Scientist: The surface this binder covers is a mostly helical, hydrophobic patch with charged edges, on an integrase from Bacillaceae. The binder is an 80-residue minibinder with three helices.

Target sequence: MNFGYIRISSKQQNEKRQIESLLEKGILKENIYIDKQSGKNFDRPAYQELKSKVQPGDTIYFHEIDRFARNFAEGKEEVDFYSRMSVQLIFLDMEYLNSMMTHDDVITRAFGHMQVLMHLAIAEKEREKMKKRQDEGIALAQKSGVKFGRPKVYGDSGTKLQKAIDMYLNREANVPQITAITGISKTTLYRRMKELGIKRED

Starting binder: QDEEFNEILIEVLDEIIEFVEDQEDDDDDPDILEEFIKELQELKQELRSGDIGPDEVLEKLQELIARYMRRRREFKARLQ

Co-folded model of the target and the binder:
């Protein structure tokens, strides 16, 4: 049986697109499991239900590989589990691996899974680099006496400007720190805030 | 480079080597298999020495797997 899994972030506006991608693969809507991440709650009750239902020979379609696991250690545990269960994994954002992961040959399937693990390791490092830049910006702001909250997680490059504006308005960092973290120049930040009518008390 | 990150990548490479050694079979060409394992061991050494980064490791691994699978297919076709 073919199942689908998606996890929708409260900050993302692509939930319809994710569902449609799974429907286009012929997955029945009743076999699509959906988790919605809310704030700091990373529970995945729909994923756990799906995991408890799968049987040998079933296939799970994931919309994105980075929604499969939060970190490398979790990803390795899940890959090992499904491999022992003879459950196939398909990642819609990794189409070049899918022919390997559905292959009849055991060795070919194993290479597909191992490349999935390599991608998860690289993705974890990129997340750690982003967090380190944000923490350095927070530390500089705290030395200046500015009260500071945890930075939000942002999606694609189109949200770098929104991240910069949010950091400015919430006093999460000073302008030099904001430009270093987001790559948005001081000139661009002030210009776009003026265009949007955004103001802050000095 | 982050030492913890490199150890994760080395863990993946070790699992590939261990898997391939466990799958050694009379129907496989031992020379193709042995060369693949040697190339993976060399890749691990390059990563530990800092000669390559994560994107380079992924690219090289994909090339090694593709070459191994092609040579394995060609060898099995000759057995028929």
């Amino acid at each position: 049986m073919n199942f689908g899994y998606i996890r929708i972030s409260s900050k993302q506006q692509n939930e319809k697109r994710q569902i449609e991608s799974l429907l286009e693969k012929g997955i029945l809507k009743e076999n699509i499991y959906i988790d919605k991440q809310s704030g700091k709650n990373f529970d995945r009750p729909a994923y756990q239900e799906l995991k408890s239902k799968v049987q040998p020979g079933d296939t799970i379609y994931f919309h994105e590989i980075d929604r499969f696991a939060r970190n490398f250690a979790e990803g390795k545990e899940e890959v090992d589990f499904y491999s022992r269960m003879s459950v196939q994994l398909i990642f819609l954002d990794m189409e070049y691996l899918n022919s390997m992961m559905t292959h009849d040959d055991v060795i070919t399937r194993a290479f597909g899974h191992m490349q999935v693990l390599m991608h998860l390791a690289i993705a974890e490092k990129e997340r750690e680099k982003m967090k380190k830049r944000q923490d350095e910006g927070i530390a500089l702001a705290q030395k200046s006496g500015v009260k500071f909250g945890r930075p939000k997680v942002y999606g694609d490059s189109g949200t770098k400007l929104q991240k910069a504006i949010d950091m400015y308005l919430n006093r999460e960092a000073n302008v030099p720190q904001i430009t270093a973290i987001t790559g948005i120049s001081k000139t661009t930040l002030y210009r776009r805030m003026k265009e949007l009518g955004i103001k802050r008390e000095d | 480079q982050d030492e913890e990150f490199n150890e994760i990548l080395i863990e993946v490479l070790d699992e590939i080597i261990e898997f391939v050694e466990d799958q050694e079979d009379d129907d496989d060409d031992p020379d193709i298999l042995e060369e693949f394992i040697k190339e993976l061991q060399e890749l691990k050494q390059e990563l530990r020495s800092g000669d390559i980064g994560p994107d380079e490791v992924l690219e090289k691994l994909q090339e090694l797997i593709a070459r191994y699978m092609r040579r394995r297919r060609e060898f099995k076709a000759r057995l028929q």

How do they meet?

Colleague: All structures and outcomes here are computed predictions, not measurements. Binder helices 1 and 3 cover target F111, M114, M118 and I122, while helix 2 adds F36. Binder E15 and R72 form salt bridges with target K76 and D105, respectively. Each mutant is built on and compared with the baseline, the best design so far.

Scientist: Should P54→N, in helix 3, count as a downgrade from the baseline?

Colleague: No, it is predicted to be a lateral move, so we keep proline. Proline rests against target I122, whereas the polar asparagine only grazes I122, K125, E126 and K129. That packing appears dispensable.

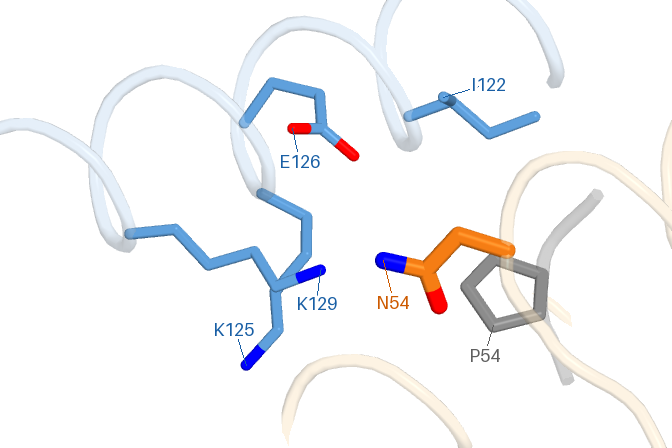
P54→N beside target I122, K125, E126 and K129, with the old side chain gray, the new one orange and target residues blue. Here and below, any dashes link polar atoms that lie close in one sampled model; some don't hold up in repeat predictions, and the text doesn't count them.

Scientist: What is the verdict on Q1→I, in the N-terminal loop?

Colleague: Neutral in the predictions, and not kept. Glutamine has no lasting contact, and isoleucine merely brushes target K125. Elsewhere, binder D55 comes near the like-charged target E126.

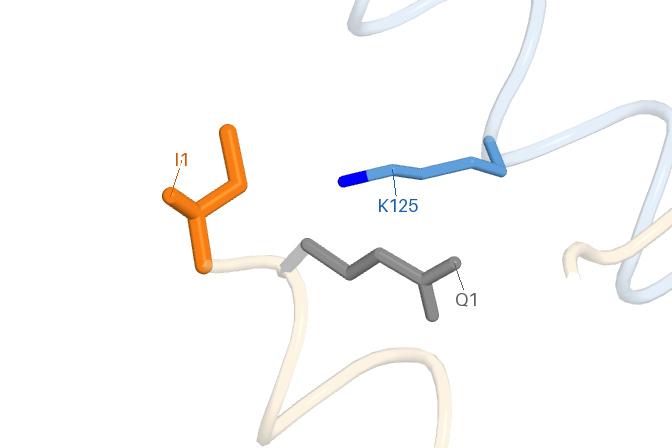
Q1→I near target K125, with the old binder laid onto the new pose.

Scientist: Which way does affinity move with I16→V in helix 1 and F36→M in helix 2?

Colleague: Neither way, by prediction, so the baseline stands. Valine keeps isoleucine's contacts with target F111 and M114, and methionine replaces phenylalanine against F111. Both remain hydrophobic, which probably makes them adequate substitutes.

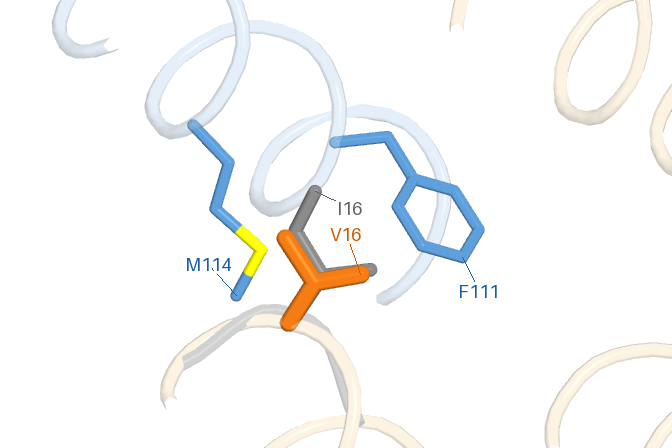
I16→V beside target F111 and M114, with the old binder laid onto the new pose.

Scientist: Is Q62→R, in helix 3, beneficial, detrimental or neutral?

Colleague: Computed as neutral, so glutamine stays. It skims target Y96, Q115 and H119, while the longer arginine settles against Y96. Arginine often pairs well with aromatic rings, but here that brings no clear gain.

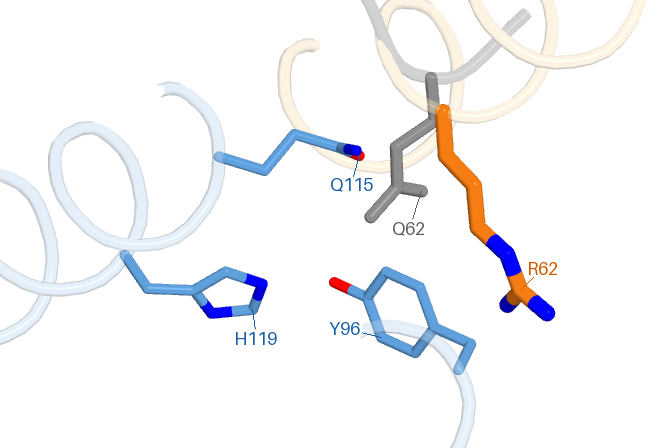
Q62→R with target Y96, Q115 and H119.

Scientist: Would E11→N in helix 1, with I65→M in helix 3, alter binding?

Colleague: No, predicted binding is essentially the same, and neither is adopted. Position 11 loses only faint contacts with target F72 and K76. Methionine at 65 gives up target Q115 but preserves the hydrophobic contact with F111.

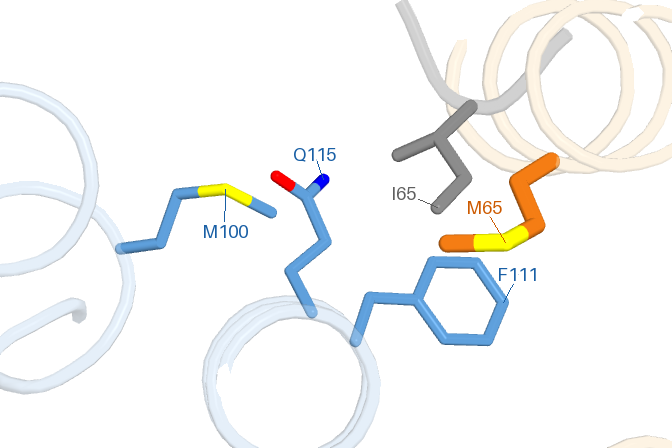
I65→M with target M100, F111 and Q115.

Scientist: Is the mutant with E15→D in helix 1 and F36→W a downgrade?

Colleague: No, it is modelled as a sideways step, and the baseline holds. The shorter aspartate still pairs with target K76, and tryptophan reaches target M114 as well as F111. However, the pose shifts: binder F19 and V20 lose hydrophobic contacts, and two binder acids approach target acids. Gains and losses may cancel.

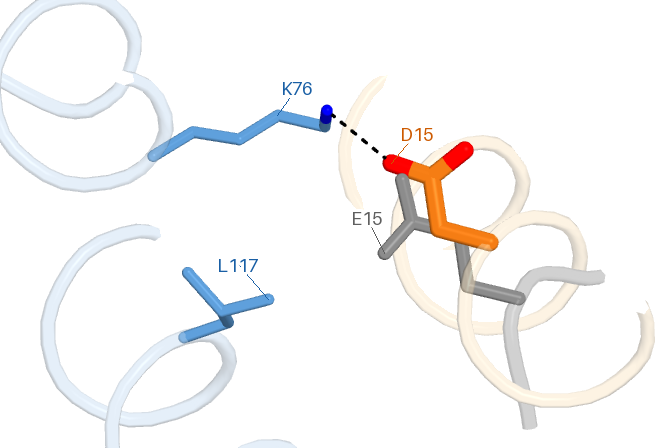
E15→D with target K76 and L117.

Scientist: Your verdict on I16→F together with Q62→R?

Colleague: Predicted to be beneficial, and both enter the baseline. Phenylalanine keeps target F111 and M114 and adds A110, while arginine again lies against target Y96. Binder L61 gains target M114, though binder F19 and V20 lose contacts. Since Q62→R alone is neutral, the likely source is the ring at 16 covering more hydrophobic surface.

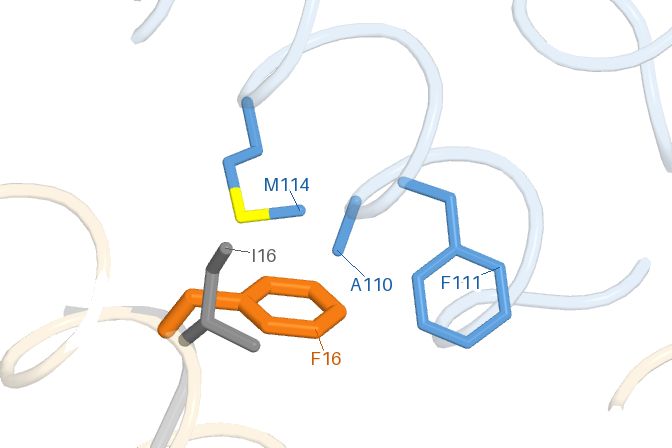
I16→F with target A110, F111 and M114.

Scientist: In which direction do F19→D in helix 1 and M69→I in helix 3 shift affinity?

Colleague: Neither; affinity is expected to hold, and we keep the baseline. Position 19 loosens its contact with target A110, and position 69 retains target T108 but loses F111. Tolerating an acid in place of a ring suggests that 19 is peripheral in this pose.

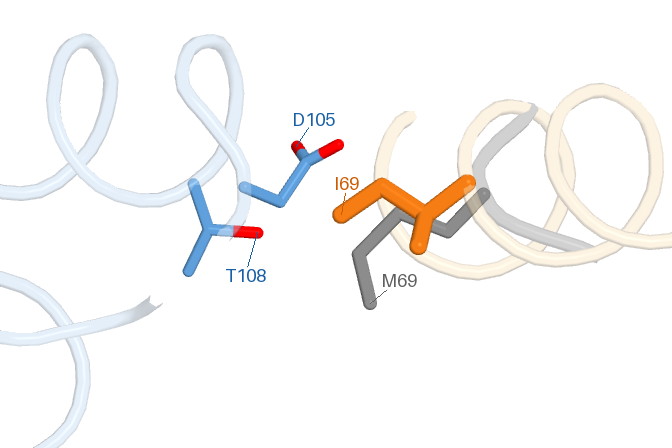
M69→I near target D105 and T108, with the old binder laid onto the new pose.

Scientist: Choose a label for E15→Q with R72→N in helix 3: beneficial, detrimental or neutral.

Colleague: Neutral, as computed, so neither carries forward. Both salt bridges disappear: glutamine still leans on target K76, but asparagine leaves target D105. Such bridges may contribute little because water competes for the charges.

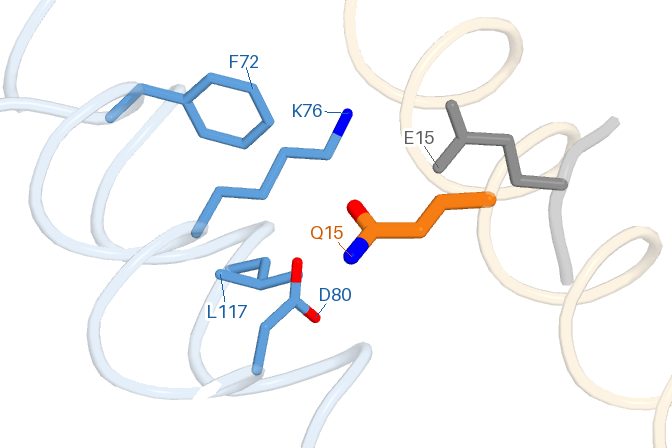
E15→Q with target F72, K76, D80 and L117.

Scientist: Would F36→W alone make this baseline bind any differently?

Colleague: Yes, it is predicted to bind more strongly, and becomes the baseline. The larger ring keeps target F111 and adds I107, plausibly burying more hydrophobic surface. Binder L13 gains target M114 and M118, while binder L58 loses M118. The earlier neutral mutant with tryptophan also carries D15 and lacks F16 and R62, so context seems to matter.

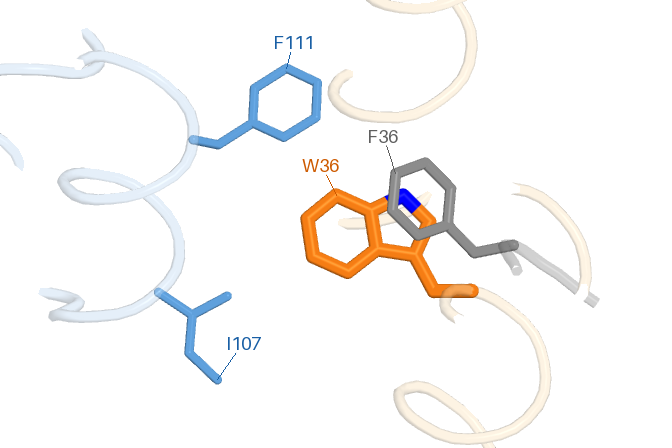
F36→W with target I107 and F111.

Scientist: Should E15→D with R72→A count as a downgrade?

Colleague: Yes, a predicted downgrade, and both are discarded. Aspartate preserves the bridge to target K76, but alanine loses arginine's packing and bridge with target D105. Binder L61 also loses target Q115. Yet earlier mutants tolerate both D15 and the loss of that bridge, so the contacts don't settle which change is responsible.

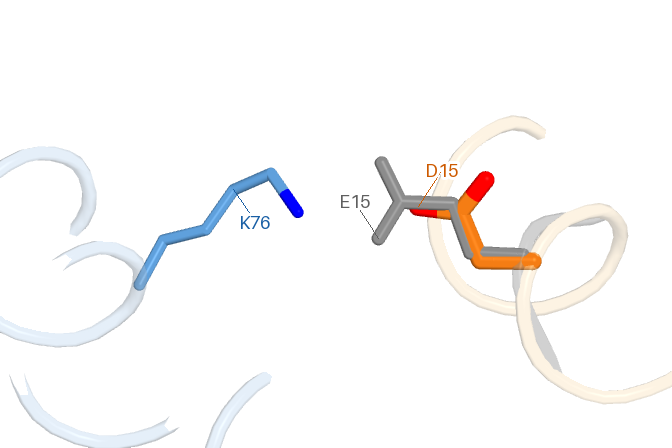
E15→D with target K76.

Scientist: What is the verdict on E63→Q and I65→L, both in helix 3?

Colleague: Neutral by prediction, leaving the baseline as it is. Neither residue at 63 engages the target, and leucine, similar in size and greasiness to isoleucine, meets the same target M100 and F111.

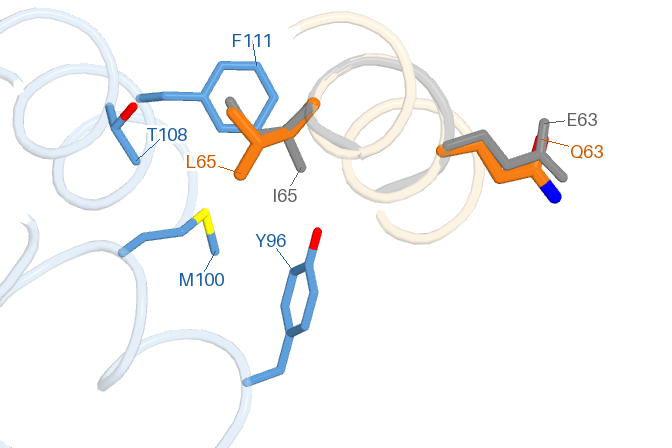
I65→L and E63→Q with target Y96, M100, T108 and F111, the old binder laid onto the new pose.

Scientist: Where does affinity go with V12→L in helix 1, D26→L in the following loop and L61→S in helix 3?

Colleague: Upward, in the predictions, and all three join the baseline. Binder L12 keeps target F72, L117 and M118 but loses M114. Position 26, previously unengaged, now lies against target I107. Serine at 61 gives up target M114 and M118, retains F111 and hydrogen-bonds to Q115. Binder D28 also no longer sits near the like-charged target D105. Any of the new packing, the hydrogen bond or the reduced repulsion could help; no change is isolated.

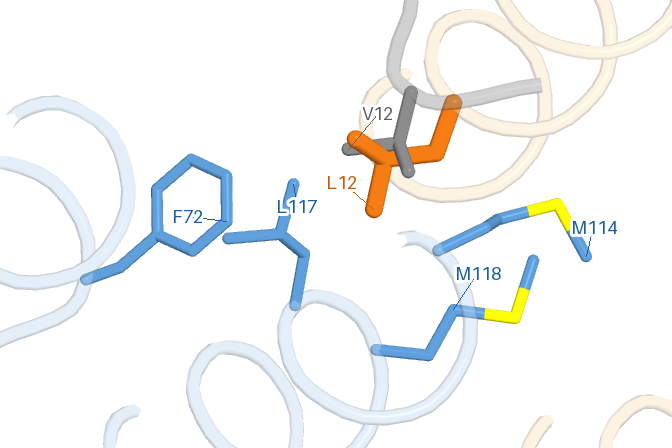
V12→L with target F72, M114, L117 and M118.

Scientist: Beneficial, detrimental or neutral: F5→L in helix 1, plus M69→L?

Colleague: Computed as beneficial, and both are kept. Leucine at 5 touches target A121, I122 and K125, just as phenylalanine does, while position 69 eases away from target T108. A new salt bridge between binder E4 and target K125 may contribute, but the changed residues' own contacts don't explain the gain.

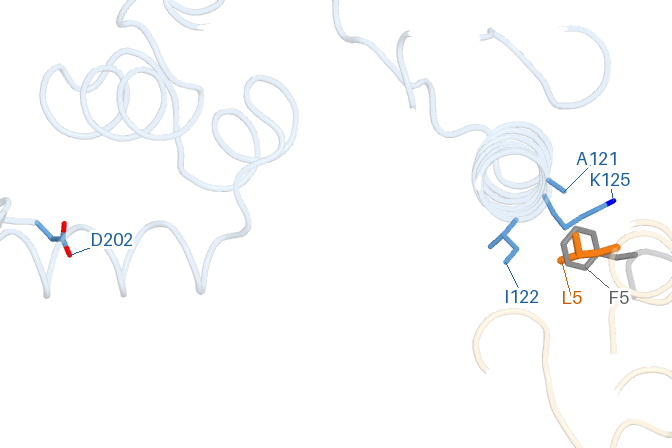
F5→L with target A121, I122 and K125.

Scientist: Would D55→R, in helix 3, make any difference to binding?

Colleague: No, essentially none is predicted, so aspartate stays. It hardly reaches target I122, whereas arginine presses against it and bridges to target E126. The bridge from binder E4 to target K125 is lost, however, perhaps offsetting that.

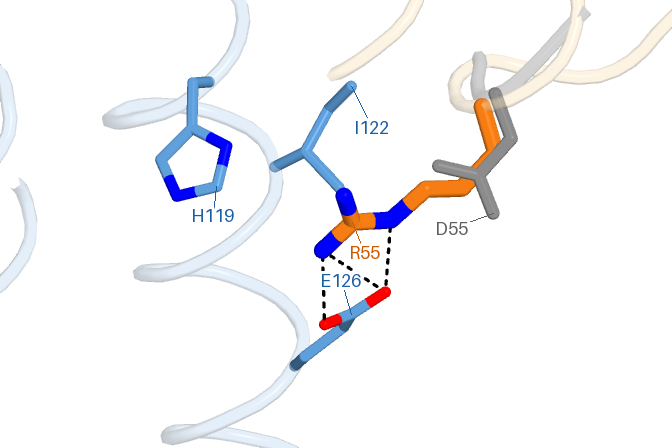
D55→R with target H119, I122 and E126.

Scientist: Is F16→H, with Y68→T in helix 3, a downgrade?

Colleague: No, it is modelled as a lateral move, and is not adopted. Histidine loses target I107 but keeps A110, F111 and M114, suggesting that a more polar ring can serve. Threonine gives up only tyrosine's glancing contact with target I107.

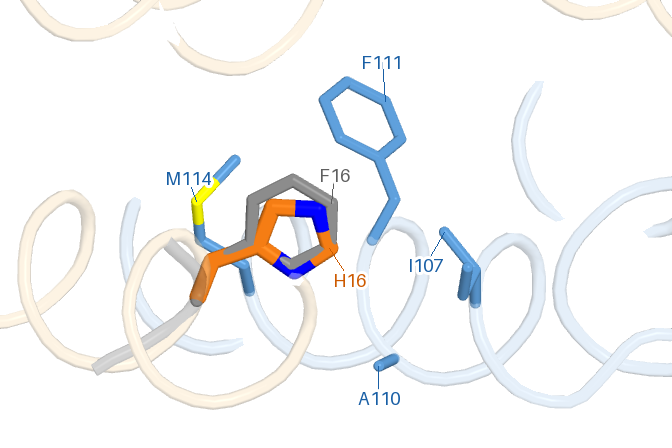
F16→H with target I107, A110, F111 and M114.

Scientist: Which design comes out best overall?

Colleague: The one carrying F5→L, V12→L, I16→F, D26→L, F36→W, L61→S, Q62→R and M69→L. It is predicted to be far better than the start, with a confidently modelled interface.

Final binder: QDEELNEILIELLDEFIEFVEDQEDLDDDPDILEEWIKELQELKQELRSGDIGPDEVLEKSRELIARYLRRRREFKARLQ

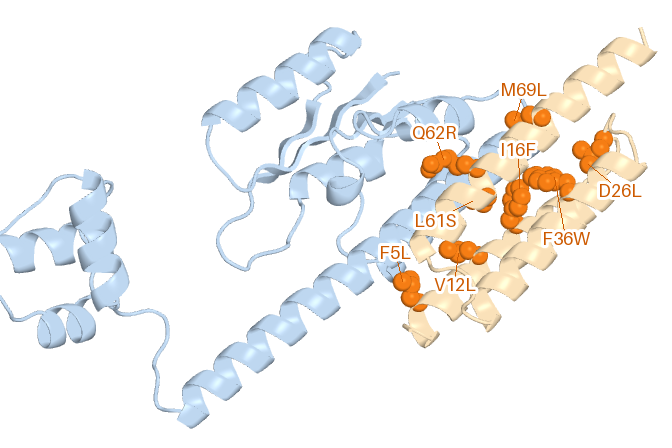
The final complex, with the target pale blue, the binder pale orange and side chains that differ from the start as orange spheres.

Scientist: So what does this target want from a binder?

Colleague: The predictions favor broad hydrophobic coverage. The clearest evidence is for a ring at binder position 16 and tryptophan at 36, around target I107 and F111. Binder leucines at 5, 9, 12, 13 and 58 cover the stretch from target M114 to I122, while binder I65 meets target F111. Leucine at 26 and a small hydrogen-bonding residue at 61 also suit, though they are supported only together with L12.

At the edges, the predictions favor keeping binder E15 and R72 opposite target K76 and D105, although uncharged amides are tolerated in an earlier baseline. Avoid combining aspartate at 15 with alanine at 72, and expect little from extra peripheral contacts alone at binder positions 1, 55 or 62.